Changing a minibinder against a bacterial oxidase-domain protein

The target is a bacterial pyridoxamine 5'-phosphate oxidase N-terminal domain-containing protein.

Target sequence: MFGTPAFDAFVTEHRWAVVTTVRKSGQPSSTLVAYARDGDSLIVSTMRKFAKVKMLDRDPRITVTVISNREPFNFITVEGTATIERDYAAILEPTKKVFQALAAINYKEPEDIPAWLESQGRVIVRVHPDRVYGVIR

Starting minibinder: GEPKVRVHLSLIMGPFDYDDEDYDLSASEIREFLDLLESSRKSGTITEESYERNRAILLEALQEAESQ

Computed backbone of the complex, before any changes:
Amino acid sequence: MFGTPAFDAFVTEHRWAVVTTVRKSGQPSSTLVAYARDGDSLIVSTMRKFAKVKMLDRDPRITVTVISNREPFNFITVEGTATIERDYAAILEPTKKVFQALAAINYKEPEDIPAWLESQGRVIVRVHPDRVYGVIR
Amino acid sequence: GEPKVRVHLSLIMGPFDYDDEDYDLSASEIREFLDLLESSRKSGTITEESYERNRAILLEALQEAESQ
Repeated sequence: MFGTPAFDAFVTEHRWAVVTTVRKSGQPSSTLVAYARDGDSLIVSTMRKFAKVKMLDRDPRITVTVISNREPFNFITVEGTATIERDYAAILEPTKKVFQALAAINYKEPEDIPAWLESQGRVIVRVHPDRVYGVIR
Repeated sequence: GEPKVRVHLSLIMGPFDYDDEDYDLSASEIREFLDLLESSRKSGTITEESYERNRAILLEALQEAESQ
């Protein structure tokens, strides 16, 4: 699915990534996000007002780099394109998957996720992979 | 069409969402960002330091946008 079985397991076992999007100038912009796996795609919860969403609306190219901060410092990079899911009812289940991924570090999800989505202006960025590469030792 | 003011926002929304970018914002967009900061503070998604810093920037920008 995401490359080899080892790459696929690594993606599923992690939750932090550096996301790179393309500015109008062509200069890359990199920010830290939490992500979750959703079938054949990766999903990121972010705010519709954030610059990365505006960048992706203009240029959907996206890179997602997942690293281990422990030896031997394994990593993978997922290259692909993003779609933006904006309907609050439709993004409820993907958002729960992001909070499930964050539960491993004891991050507490909101009591009322639908209300939280609207108050934050949340969207789901869905990453559709084209190419996966990395080093898993 | 409305006049826009350029601002730099460095937003940390909990442990999982981060933004650091220049924006060109109208007065109405600045007010929307101020509302977002308030809801984020109430939900505990933004630190007090990040809230105060970004709020000060947005209030100054709002004054500029409204004064033309």

All structures and binding outcomes here are computed predictions, not measurements.

1. Taken as a pair, F33->Q/S40->N may well bind the target far less tightly than the starting design. In the binder's first helix, F33 rests against target K49 and S40 hydrogen-bonds to target Q120. The variant cannot be placed reliably on the target, so its contacts offer no explanation, and neither change can be singled out.

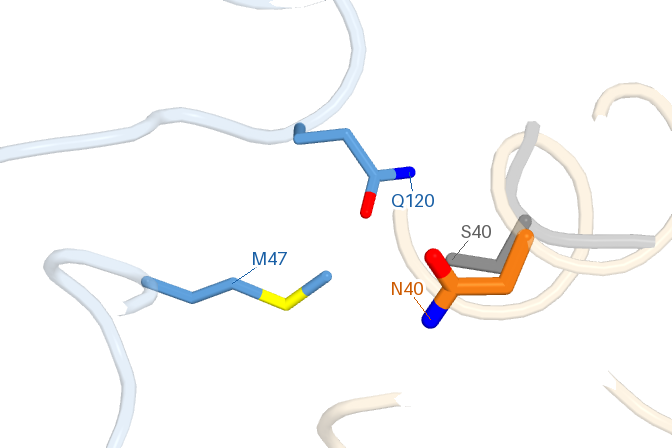
S40->N near target M47 and Q120, with the variant overlaid on the starting pose, the old side chain gray, the new one orange and target residues blue. These views use one predicted model apiece and draw its polar contacts as dashes; the discussion ignores those that don't recur across predictions.

2. The predicted binding call for D19->V is a loss. On the binder's second strand, D19 lies against target F50 and hydrogen-bonds to the backbone of target A51. Valine keeps the F50 contact but loses the bond, suggesting that a nonpolar side chain is not enough here.

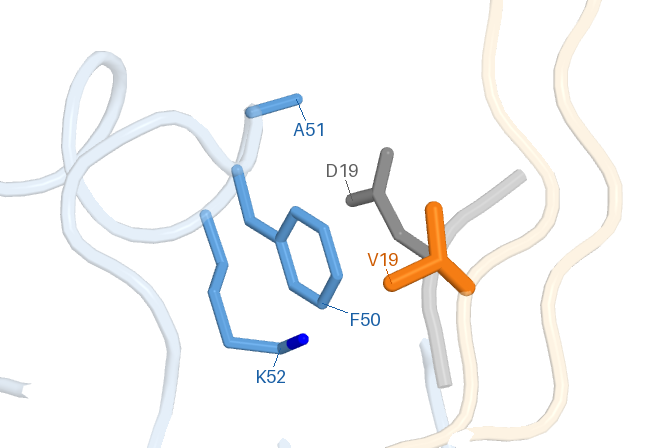
D19->V beside target F50, A51 and K52.

3. The binder is next modified through D17->T/Y23->V, and its predicted affinity falls sharply. On the second strand, D17 forms salt bridges with target K52 and R122 and a hydrogen bond with target T46. Neutral threonine replaces these with a hydrogen bond to R122. Further along, Y23 touches target A51 and bonds to its backbone, whereas valine finds no stable contact. Either change could be responsible.

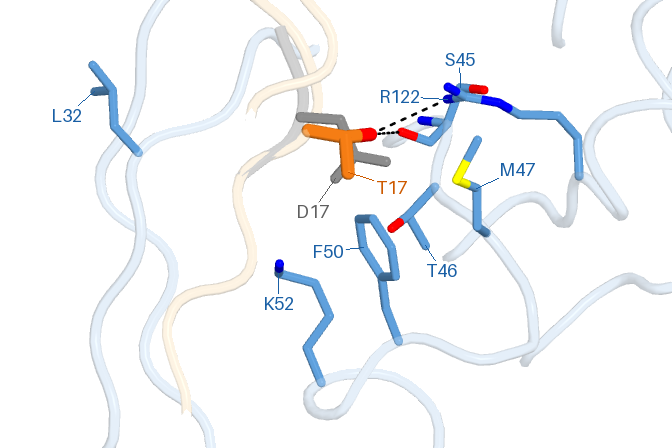
D17->T among target T46, F50, K52 and R122.

4. With D19->Y in place, the target is predicted to be engaged worse than by the current lead, still the starting design. Tyrosine lies against target F50, A51 and K52 and bonds to the backbone of the latter two, but binder F16 loses touch with target W16 and A34. Since valine also loses ground, aspartate's charge or compact polar shape may matter beyond the A51 bond.

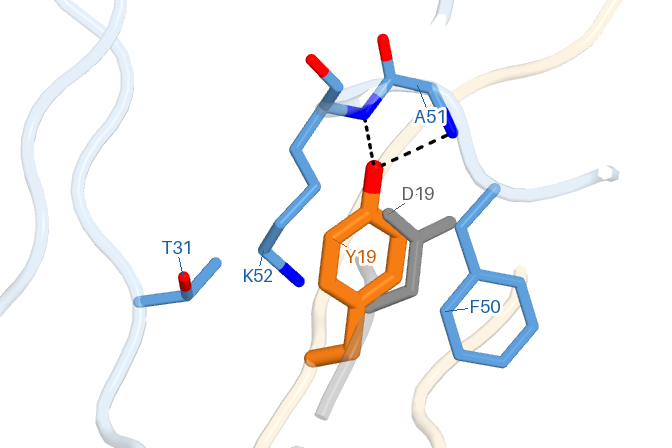
D19->Y with target T31, F50, A51 and K52.

5. The D17->A/Y18->M variant may well bind about as tightly as the current lead, and is not carried forward. Alanine gives up both salt bridges, while methionine loses tyrosine's contact with target T31 but keeps a backbone hydrogen bond to target K52. Binder D19 now forms a salt bridge with K52, which may partly make up for the missing charge.

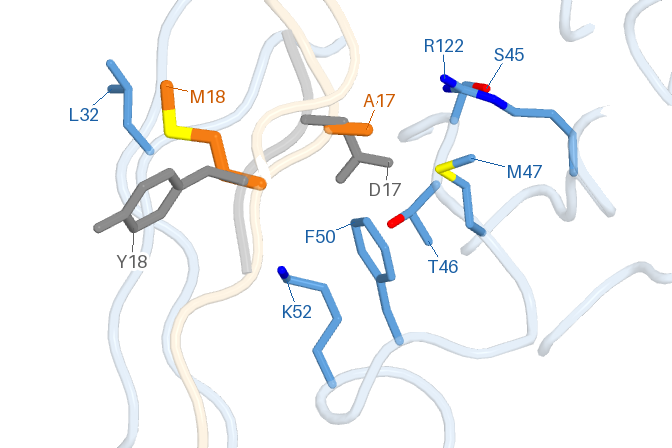
D17->A/Y18->M near target L32, T46, K52 and R122.

6. For P15->G/Y18->W, the computed call is a gain, and this becomes the current lead. In the binder's loop, proline's nonpolar contact with target Y107 gives way to a hydrogen bond from glycine's backbone. Tryptophan trades target T31 for L32, lying against it and pairing backbone to backbone, while the bond to target K52 remains. A more flexible loop and a larger ring may seat the strand better, though their contributions cannot be separated.

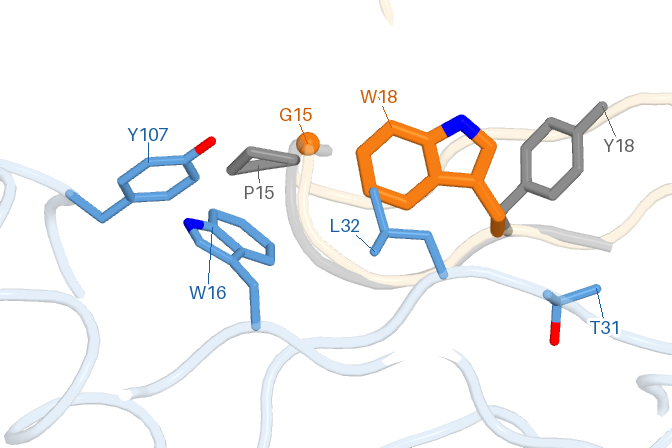
P15->G/Y18->W with target W16, T31, L32 and Y107.

7. This step introduces D17->W/E32->F, and expected affinity drops steeply. Bulky aromatics replace two acids: D17, which pairs with target K52 and R122, and the helix residue E32, which pairs with target K49. No dependable pose emerges, so poorer charge matching is only a plausible cause.

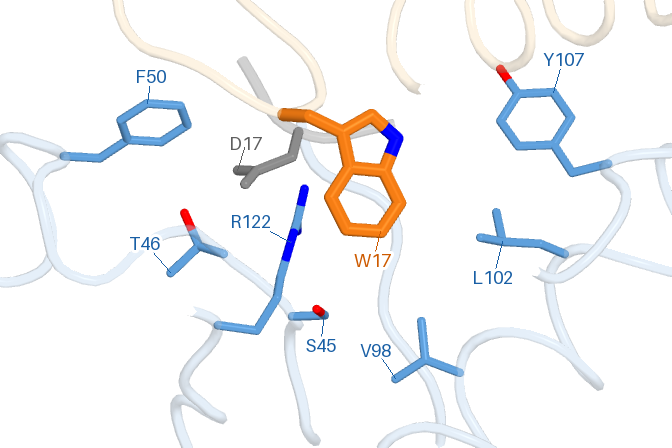
D17->W with target T46, F50, Y107 and R122.

8. With Y23->W in place, modelled binding is weaker than for the current lead. Tryptophan touches target F50, A51 and K54, but tyrosine's hydrogen bond to the A51 backbone is gone. A well-placed hydroxyl appears to be worth more here than extra ring surface.

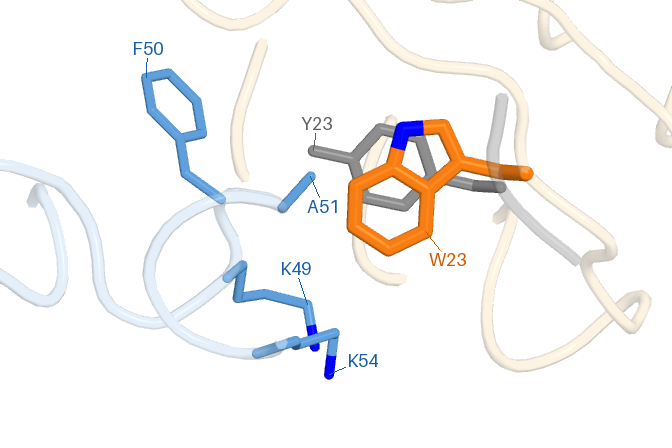
Y23->W beside target K49, F50, A51 and K54.

9. Taken together, D17->E/D19->Y may well bind much less tightly than the current lead. Glutamate keeps the charge and the links to target T46 and R122, but loses the salt bridge to target K52. Tyrosine bonds to target T46 instead of A51, and binder W18 also lets go of K52. The longer acid may fit poorly, but D19->Y was already unfavorable alone.

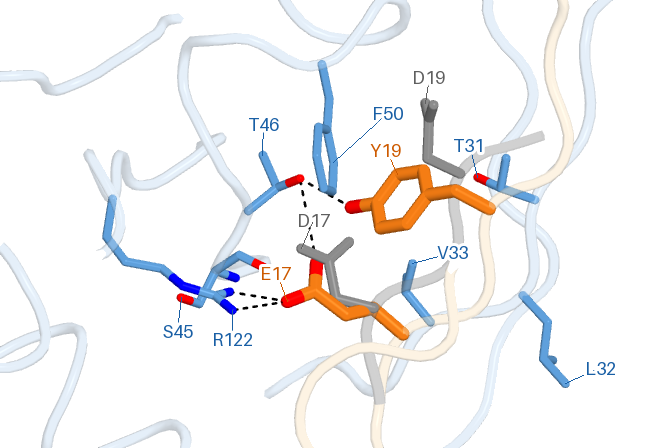
D17->E/D19->Y among target T31, V33, T46, F50 and R122.

10. The predicted call for S39->T/S40->Y is a large loss. These helix serines hydrogen-bond to the backbone of target S119 and to target Q120, respectively. Threonine only grazes S119, and tyrosine leans on target M47 and Q120 without the bond. Binder D17 also loses its salt bridge to target K52, hinting that added bulk disturbs the wider fit.

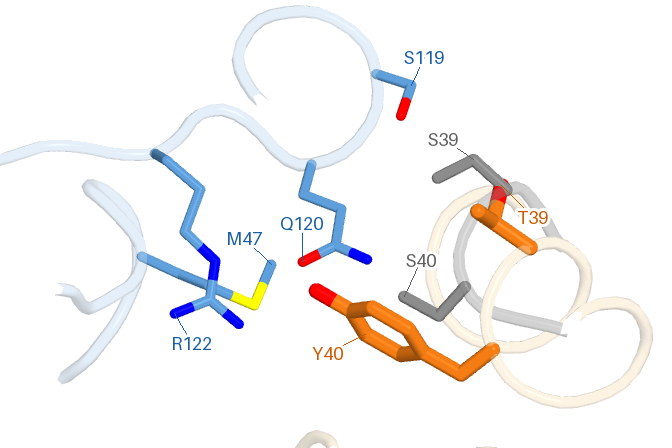
S39->T/S40->Y near target M47, S119, Q120 and R122.

11. The binder is altered through F33->W/S43->A, and its predicted affinity rises, making this the current lead. On the helix, tryptophan keeps the contact with target K49 and also reaches target F50. Position 43 only brushes target W116 and Q120 before and after, while binder T45 gains a hydrogen bond to Q120. The broader ring is a plausible contributor, but neither change is tested alone.

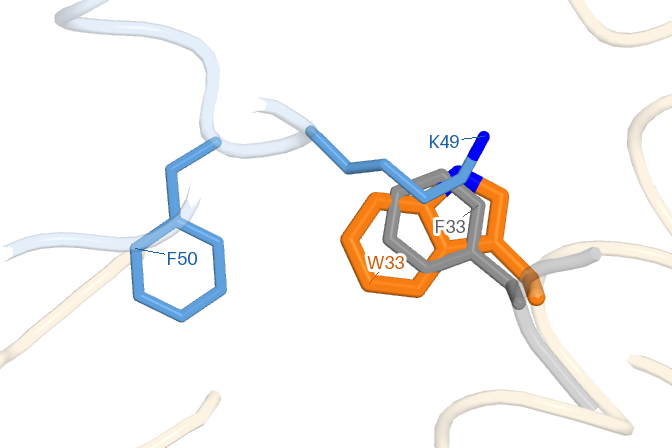
F33->W beside target K49 and F50.

12. With T45->S in place, the target is expected to be engaged better than by the current lead, and the change is kept. In this binder loop, threonine touches and hydrogen-bonds to target Q120, whereas serine bonds to target W116. Dropping the methyl group may free the hydroxyl to reach its new partner.

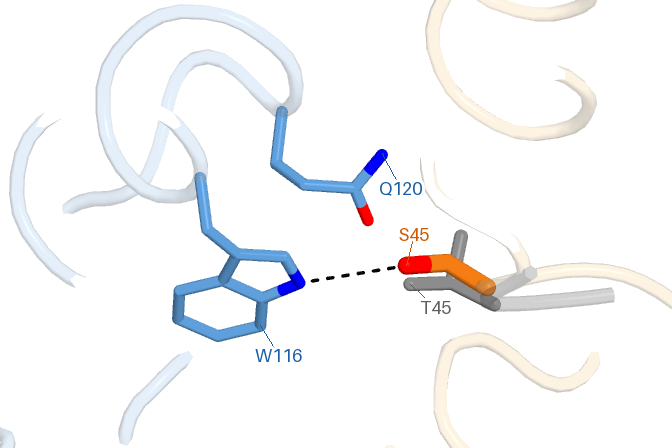
Binder T45->S with target W116 and Q120.

13. The D17->T/Y23->F variant may well bind far more weakly than the current lead. Threonine again hydrogen-bonds to target R122 but cannot form salt bridges. Phenylalanine still touches target A51 but has no hydroxyl to bond with it. Binder F16 and W18 also lose their backbone pairing with target A34 and L32, so the lost polar contacts may help align the strand.

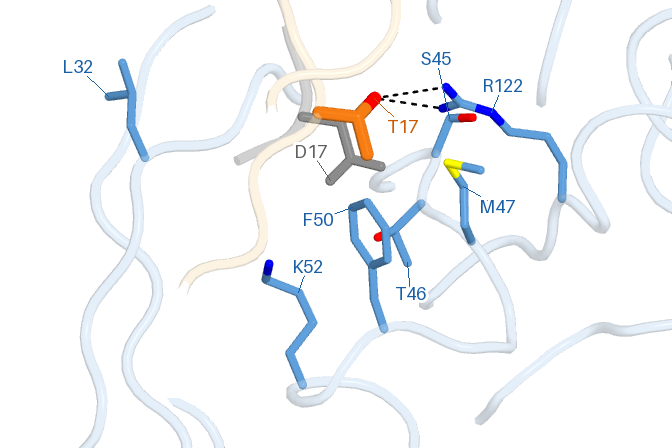
D17->T with target L32, T46, K52 and R122.

14. The computed call for G14->F is a heavy loss. This loop glycine hardly meets target Y107, while phenylalanine reaches target F99, P110 and W116. However, binder F16 loses contact with target R122, and binder W18 loses its backbone bond to target L32. Making room for the ring may pull the neighboring strand out of position.

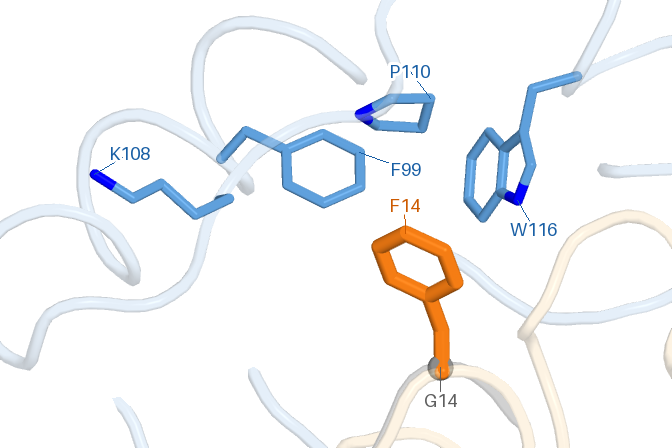
G14->F among target F99, K108, P110 and W116.

15. This step changes the binder through D17->Y alone, and modelled affinity falls a long way. Tyrosine rests against target V33, V44, T46 and F50, but both salt bridges and the T46 hydrogen bond disappear. Binder G15 loses its bond to target Y107, and binder F16 parts from target F99 and W116. A large neutral ring seems ill suited to this charged site.

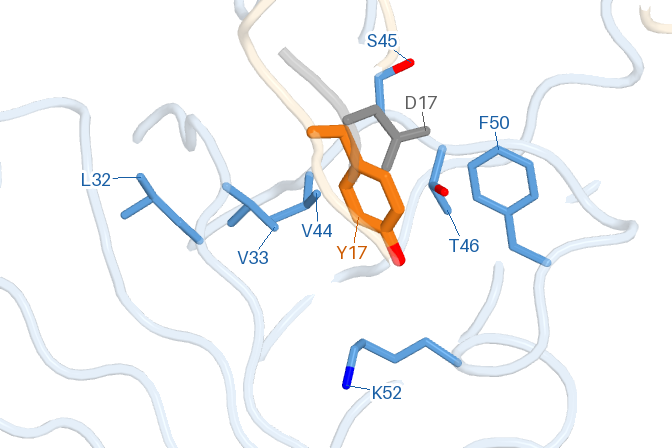
D17->Y near target V33, V44, T46, F50 and K52.

16. With G15->P/W18->Y in place, predicted binding is far worse than for the current lead. This reverses step 6. Proline and tyrosine still touch target Y107 and L32, respectively, but the backbone hydrogen bonds to both are lost, supporting the idea that those bonds underlie the earlier gain.

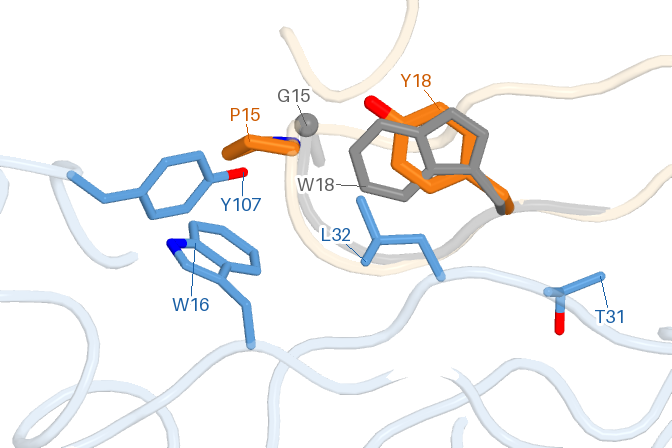
G15->P/W18->Y with target W16, T31, L32 and Y107.

The best design overall is the lead from step 12. It carries P15->G/Y18->W/F33->W/S43->A/T45->S and is predicted to bind far better than the start, with a confidently modelled interface.

Final sequence: GEPKVRVHLSLIMGGFDWDDEDYDLSASEIREWLDLLESSRKAGSITEESYERNRAILLEALQEAESQ

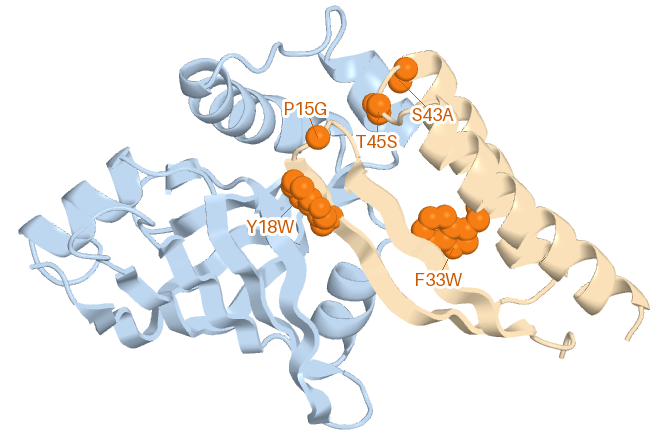
The whole final complex, with the target pale blue, the binder pale orange and side chains that differ from the start as orange spheres.

The predictions favor a binder whose second strand pairs with the target's backbone at L32 and A34. Binder F16, never varied, sits among target W16, F99, L102 and W116, and glycine at 15 with tryptophan at 18 is the preferred combination around it. Position 17 favors a short acid facing target K52 and R122, although alanine is tolerated alongside Y18->M. Aspartate at 19 and tyrosine at 23 supply hydrogen bonds to the backbone of target A51.

Along the binder's helix, the predictions favor tryptophan at 33 against target K49 and F50, together with alanine at 43. They also support keeping the acid at 32 and the small serines at 39 and 40, though that evidence comes from paired changes. In the following loop, serine at 45 suits target W116. The things to avoid are bulky rings at 14 and 17, valine or tyrosine at 19, and losing the hydroxyl at 23. On this target, extra contact surface tends to lower predicted affinity when it costs salt bridges or backbone hydrogen bonds.